Scientist: The target is a glutaredoxin family protein from an Actinomycetes bacterium, possibly a single domain of it: MQSITVRLIGKPGCHLCDEANLVIEQVVKSFSNVVVEHRNLSEKTEWESEYGDKIPVIHIDDQEFAYWRVDAGALADELLSRGGLPEASESE

The starting binder is a nanobody: QVQLVESGGGLVQVGGSLRLSCVVSGSDFSTAIVGWYRQAPGKRREMVADIFSSGYAIYAGSVKGRFTISRDNAKKTSYLQMNNVKPEDTGVYYCRLLSYSPYWGQGTQVTVSS

Folding the sequences together gives this model.
């Protein structure tokens, strides 16, 4: 089974990070094989130097997808194209 | 400015049908995720159905097979067809449009009576 990781790189007190997280959480709960990962910018020196002025940065499986804001439709389409599995409730 | 206006709510008997409509004014309907959510008294708002821009639809397990979400991008309208309704379907139904932010309608009451 393949799981897709959506990673938000940000920091505490970041309003744009909070807004992006709201969208990500609402999109990701429609998929059974997608998980959300929250990381702090300070966890890696590379992130601090590369992303310091453009947080949040959103990665999908270690690839930059968006920064500052994320569009729900664009995110959902990208997850589908990468093998995301919309919520499985087929056997109810 | 995004505005969502629900209509079609009301009283419906158990086993009956009702169709809800949501008209969206604003510029990003065709690319957004559109959904229907509901809230019963004393409970938290829950997802009923979402429909992606591609037309792919997701349903809560409790309504799958009974409710159908659809969208008409030309009319900027989403529909929720509710069939074989149950008392548990009673609540306020909200249209939601999700793009860079969630946008919500004011809600329309659905009451299922026996």
């Amino acid at each position: 089974m393949q799981s897709i990781t959506v990673r938000l790189i940000g920091k505490p007190g970041c309003h744009l990070c909070d807004e992006a997280n709201l969208v990500i959480e609402q999109v990701v709960k429609s998929f059974s094989n997608v998980v959300v990962e929250h990381r702090n910018l300070s966890e890696k020196t590379e992130w601090e130097s590369e992303y310091g002025d453009k947080i949040p940065v959103i990665h999908i499986d270690d690839q930059e997808f968006a920064y500052w804001r994320v569009d729900a439709g664009a995110l959902a389409d990208e997850l589908l194209s990468r093998g995301g599995l919309p919520e499985a409730s087929e056997s109810e | 400015q995004v505005q969502l206006v629900e209509s079609g709510g009301g009283l419906v008997q158990v086993g009956g049908s009702l169709r809800l409509s949501c008209v969206v004014s604003g510029s990003d309907f065709s690319t957004a995720i559109v959904g229907w959510y509901r809230q019963a008294p004393g409970k938290r708002r829950e997802m009923v159905a979402d429909i992606f821009s591609s037309g792919y639809a997701i349903y809560a397990g409790s309504v799958k097979g009974r409710f159908t979400i659809s969208r008409d991008n030309a009319k900027k309208t989403s529909y929720l067809q509710m069939n074989n309704v149950k008392p548990e379907d009673t609540g306020v139904y909200y249209c939601r449009l999700l793009s860079y932010s969630p946008y919500w309608g004011q809600g329309t009451q659905v009451t299922v009576s026996s």

Numbering each chain sequentially, where is the site?

Colleague: It covers the target's helical residues from E19 to S30 and A72 to L80, plus loop residues including F31, R69 to D71 and P86 to A88. All structures and effects here come from prediction, not measurement.

Scientist: The first candidate makes S99→D and P102→V in the binder's CDR3. S99 has a backbone hydrogen bond to target A72, and P102 rests against target L22. What happens?

Colleague: The pair is predicted to be tolerated, with no real gain, so the starting design remains the parent, our best so far. D99 keeps the backbone bond, and V102 extends to target V23 and Q26. Binder Y37 and S101 gain hydrogen bonds to target Q26 and R69. These extra contacts do not explain the unchanged result.

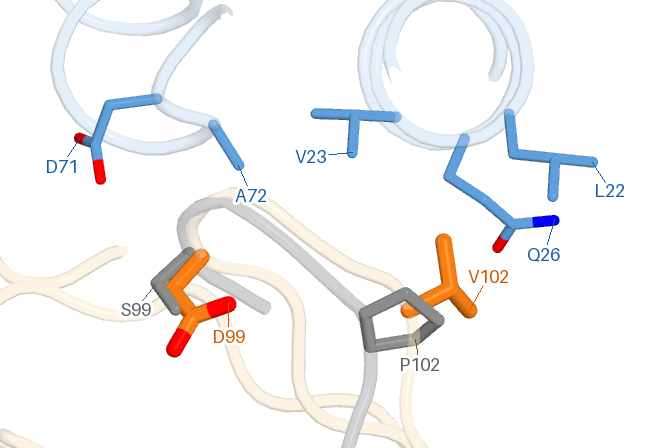
S99→D and P102→V near target L22, V23, Q26, D71 and A72, with old side chains gray, new ones orange and target residues blue. In every panel, a dashed line is a polar contact in that particular model; the text follows the consensus of the predictions, so the two can differ.

Scientist: What about T31→S with D50→N? In CDR1, T31 grazes target D71 and G73, while D50 in CDR2 has no consistent target contact.

Colleague: They are predicted to impair binding severely. The candidate has no reliable placement on the target, so its contacts offer no explanation.

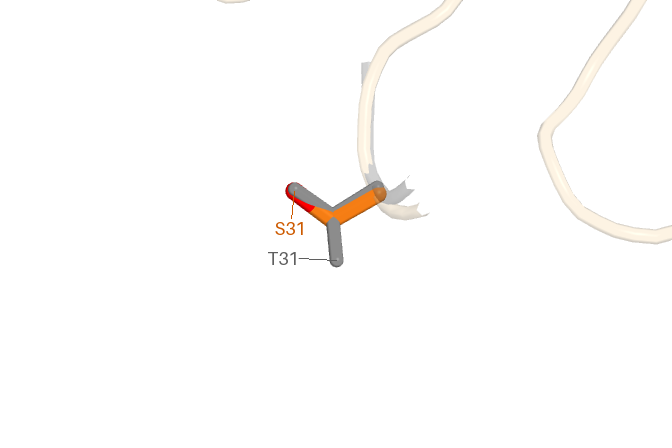
T31→S, overlaid on the parent's pose, with no target residue close enough to draw.

Scientist: Suppose T31→Y and P102→W put aromatic rings beside target G73 and L22?

Colleague: That is computed to be unfavorable. Y31 makes a backbone hydrogen bond with target G73, while W102 still reaches only L22. The added bulk may fit poorly, though either ring could be responsible.

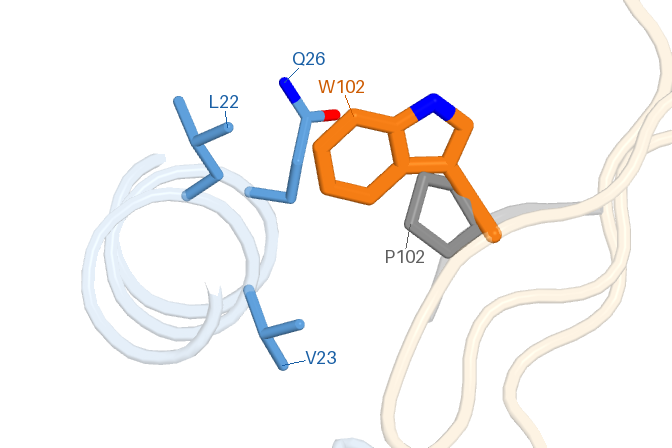
P102→W beside target L22, V23 and Q26.

Scientist: And D50→N alone, at that position without a stable target contact?

Colleague: It is predicted to be highly damaging, again leaving no dependable pose. This substitution could therefore account for the loss seen with T31→S. In this parent, the aspartate's charge may serve the nanobody's own structure.

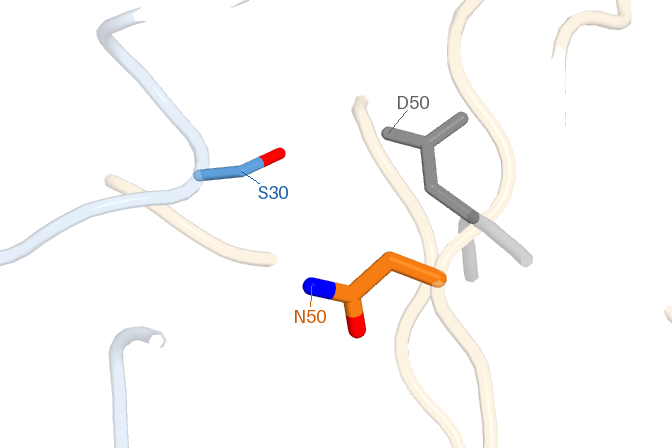
D50→N near target S30.

Scientist: How does Y56→L fare with S99→D? Y56 in CDR2 lies against target P86, and S99 bonds to the A72 backbone.

Colleague: Together they are predicted to improve binding, and this becomes the parent. L56 contacts both target L80 and P86, while D99 keeps the backbone bond. A branched aliphatic side chain plausibly suits that nonpolar patch, but neither substitution is isolated.

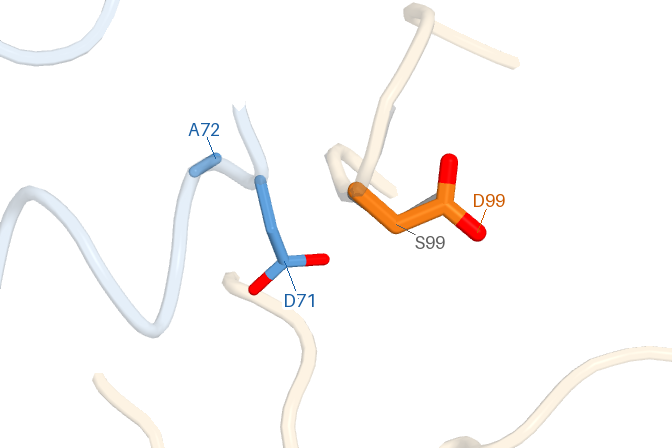
S99→D beside target D71 and A72.

Scientist: Take T31→V with L56→Y. T31 skims target D71 and G73, and L56 touches L80 and P86.

Colleague: The combination is predicted to destabilize the complex greatly. V31 stays as peripheral as threonine, and Y56 retains P86 but loses L80. That lost nonpolar contact is a plausible cause, although valine may contribute.

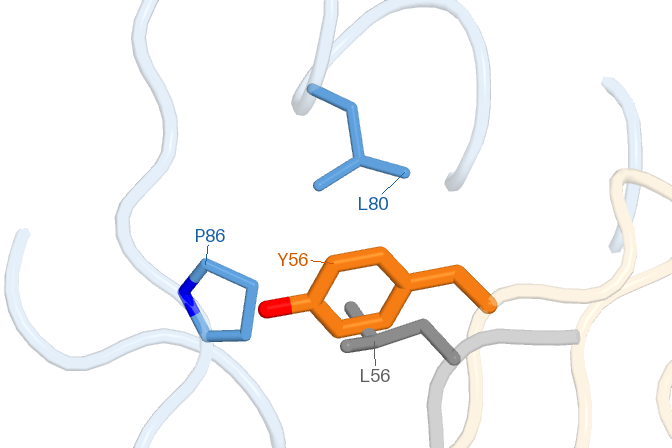
L56→Y beside target L80 and P86.

Scientist: What of D99→V and S101→M? D99 holds the backbone bond to target A72, and in this parent S101 hydrogen-bonds to target R69.

Colleague: They are predicted to impair binding. V99 preserves the backbone bond, but M101 gives up R69 and only brushes target V23. Binder P102 gains contact with target Q26. Losing serine's hydroxyl may be the cost, though the valine cannot be cleared.

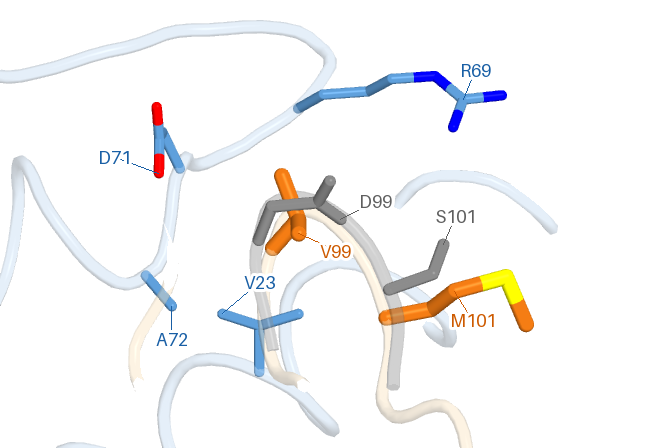
D99→V and S101→M near target V23, R69, D71 and A72.

Scientist: Does D50→N behave differently with L56 and D99 present? D50 still lacks a regular target partner.

Colleague: It is computed to be strongly unfavorable here too, with no trustworthy pose. Whatever makes the aspartate useful apparently persists in this parent.

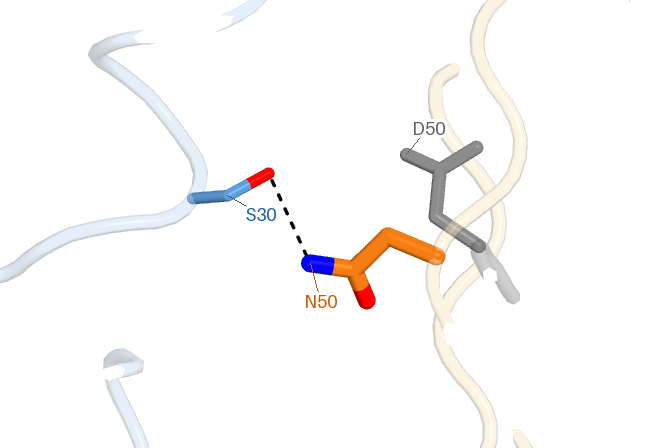
D50→N and nearby target S30.

Scientist: Consider L56→Y with Y100→I. L56 meets target L80 and P86, and Y100 in CDR3 lies along R69, V70 and D71.

Colleague: This candidate is predicted to be very damaging. Y56 again loses L80, and I100 keeps R69 and D71 but loses V70. A broad ring probably covers that loop better than isoleucine, but the tyrosine at 56 could also explain the drop.

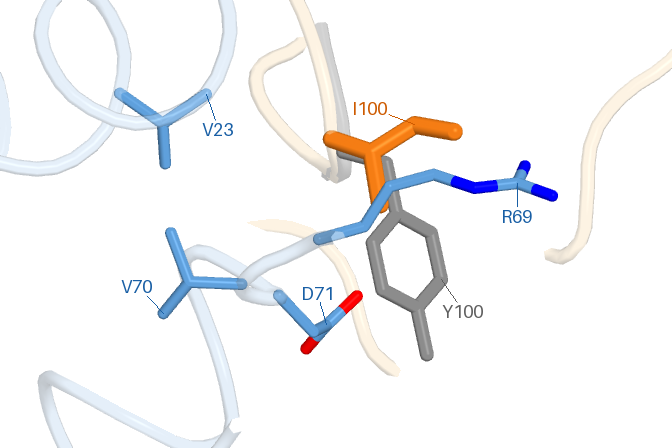
Y100→I near target V23, R69, V70 and D71.

Scientist: And Y100→I with S101→N, changing both the ring along that loop and the serine bonded to target R69?

Colleague: Binding is predicted to be greatly impaired, and no convincing pose emerges. With L56 retained, this suggests that the Y100 and S101 segment helps seat CDR3, without separating their roles.

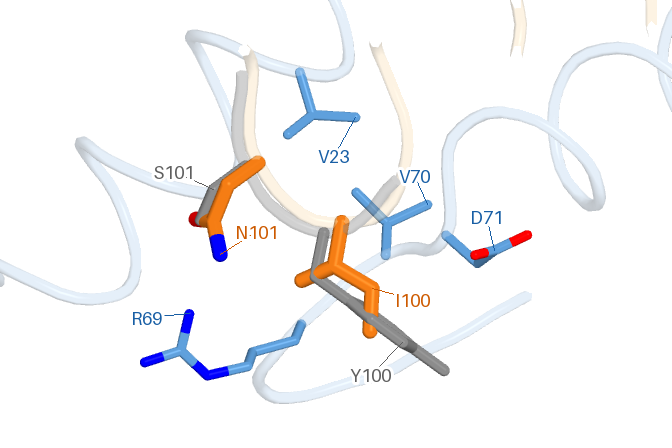
Y100→I and S101→N near target V23, R69, V70 and D71.

Scientist: Another candidate has R96→Q and P102→V. R96 in CDR3 hydrogen-bonds to target Q26, and P102 touches L22.

Colleague: These are predicted to stabilize the complex, and both enter the parent. Q96 keeps the Q26 bond, and V102 spans target L22, V23 and Q26. Binder I33 gains contact with target G73, while binder Y37 and D50 hydrogen-bond to target Q26 and S30. The shorter, neutral glutamine may let the helix settle closer. Valine brought no net gain in its earlier pairing, so the benefit could depend on the combination.

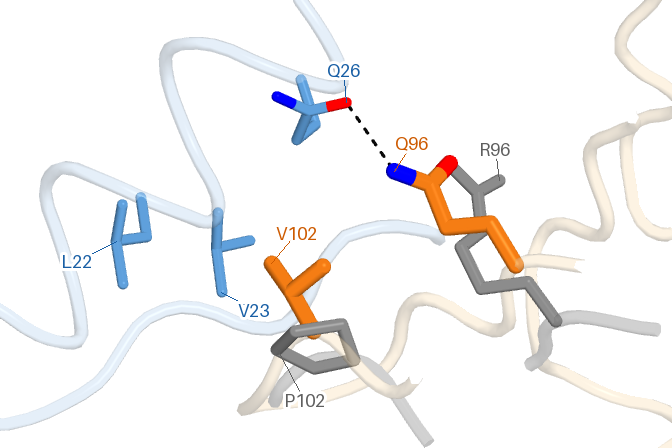
R96→Q and P102→V beside target L22, V23 and Q26.

Scientist: What does I58→F do? This CDR2 isoleucine now contacts target S30, P86, E87 and A88.

Colleague: On its own, it is computed to be highly unfavorable. F58 keeps S30 and P86 but loses E87 and A88. Binder I33 also loses target G73, and V102 loses Q26. The rigid ring probably fits badly between helix and tail, shifting the whole nanobody.

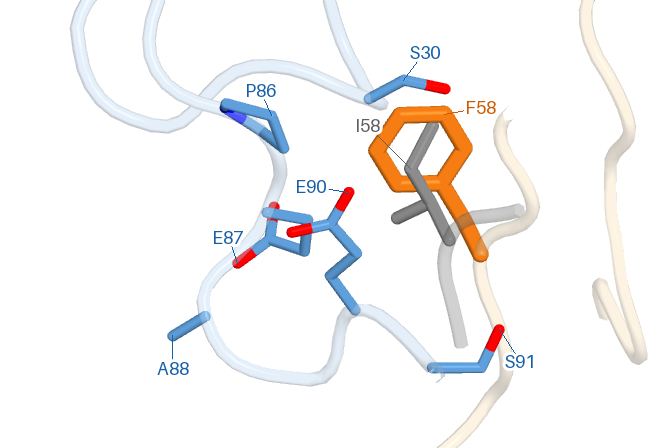
I58→F among target S30, P86, E87, A88, E90 and S91.

Scientist: What about D50→N in this parent, where D50 hydrogen-bonds to target S30?

Colleague: Here it is predicted to be advantageous, and it is carried forward. N50 keeps the S30 bond, and framework residues Y37 and M47 gain contact with target K29. This parent differs from the one that last rejected asparagine only at 96 and 102. Perhaps D50 balanced the positive charge of R96, and with Q96 a neutral amide fits better. That is an inference, since the target contacts cannot establish such a pairing.

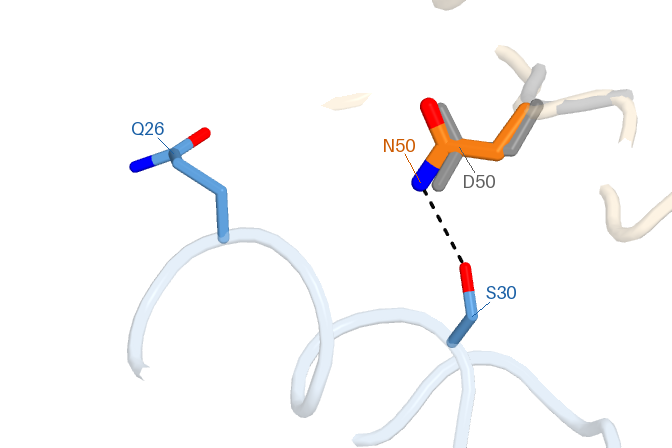
D50→N beside target Q26 and S30.

Scientist: And Y59→N? That CDR2 tyrosine only just reaches target A88.

Colleague: It is predicted to be tolerated, leaving the parent as it is. N59 has the same marginal contact, so the ring seems to contribute little.

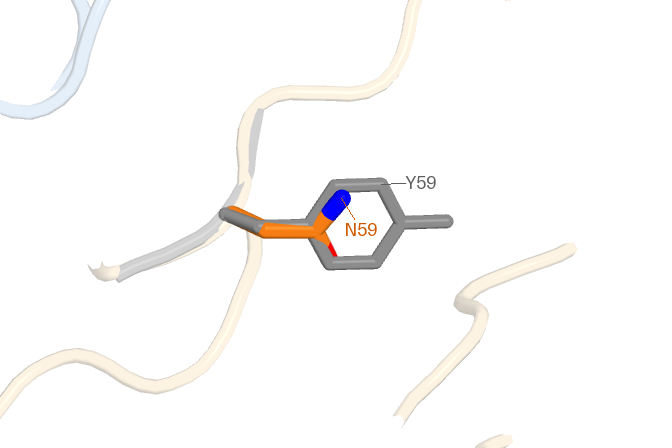
Y59→N, with no target residue near enough to draw.

Scientist: Does Y59→I, a nonpolar replacement at that same edge, matter?

Colleague: It is computed to be essentially neutral and is not kept. I59 also just grazes target A88. Aromatic, polar and aliphatic residues fare alike, probably because the position is peripheral.

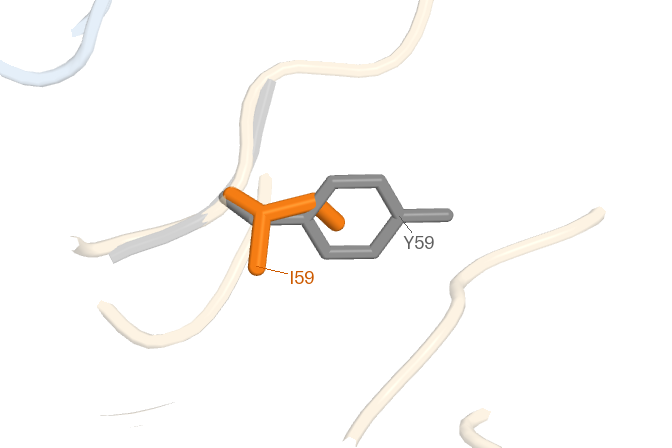
Y59→I, with no target residue within drawing range.

Scientist: How about I33→L with V102→D? I33 in CDR1 sits against target A72 and G73, and V102 against L22, V23 and Q26.

Colleague: They are predicted to destabilize the complex severely. L33 merely skims target V27 and A72, and D102 retains only L22. Binder Y37 and M47 lose target K29, and M47 also loses A88. A carboxylate probably suits the largely nonpolar patch poorly, and leucine's different branching may loosen the fit, but their effects are not separated.

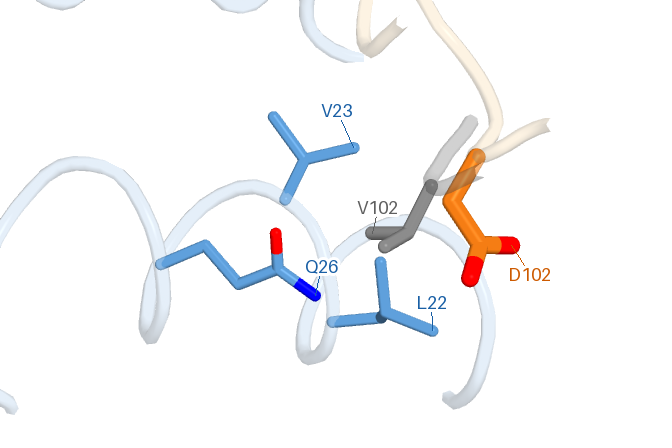
V102→D beside target L22, V23 and Q26.

Scientist: Which design comes out best overall?

Colleague: The one carrying D50→N, Y56→L, R96→Q, S99→D and P102→V. It is predicted to improve binding greatly over the start, with a confidently modelled interface: QVQLVESGGGLVQVGGSLRLSCVVSGSDFSTAIVGWYRQAPGKRREMVANIFSSGLAIYAGSVKGRFTISRDNAKKTSYLQMNNVKPEDTGVYYCQLLDYSVYWGQGTQVTVSS

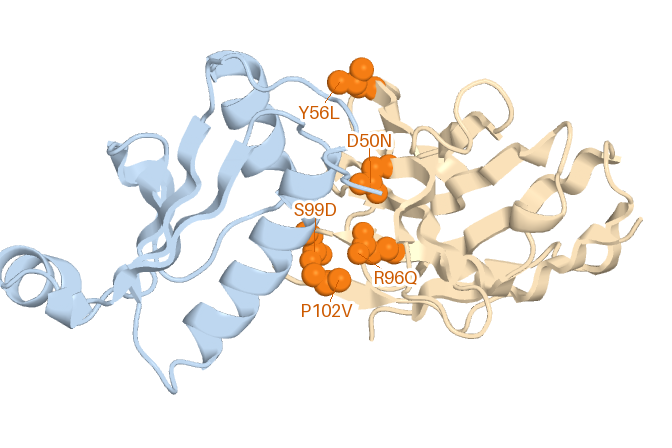
The final complex, with the target pale blue, the binder pale orange and side chains that differ from the start as orange spheres.

Scientist: So what does this target want from a binder?

Colleague: The predictions favor aliphatic side chains on its nonpolar patches: binder I33 at target A72 and G73, L56 at L80 and P86, I58 between S30 and the tail, and V102 at L22 and V23. Binder F52 and L98 also contact the helices, though neither is varied.

They favor neutral hydrogen bonding along the Q26 helix, with binder Q96 and Y37 engaging target Q26, and N50 engaging S30. In CDR3, they favor Y100's ring along target R69 to D71 and S101's small hydroxyl bonding to E19 and R69. Position 99 bonds to target A72 through its backbone with every side chain tried, and position 59 appears permissive.

The clearest things to avoid are phenylalanine at 58 and N50 in a background that retains R96 and P102. Paired substitutions also caution against tyrosine at 56, leucine at 33, isoleucine at 100, larger residues at 101, and tryptophan or aspartate at 102. Above all, the predictions favor judging each substitution in its current parent, because changes elsewhere in the binder can reverse its effect.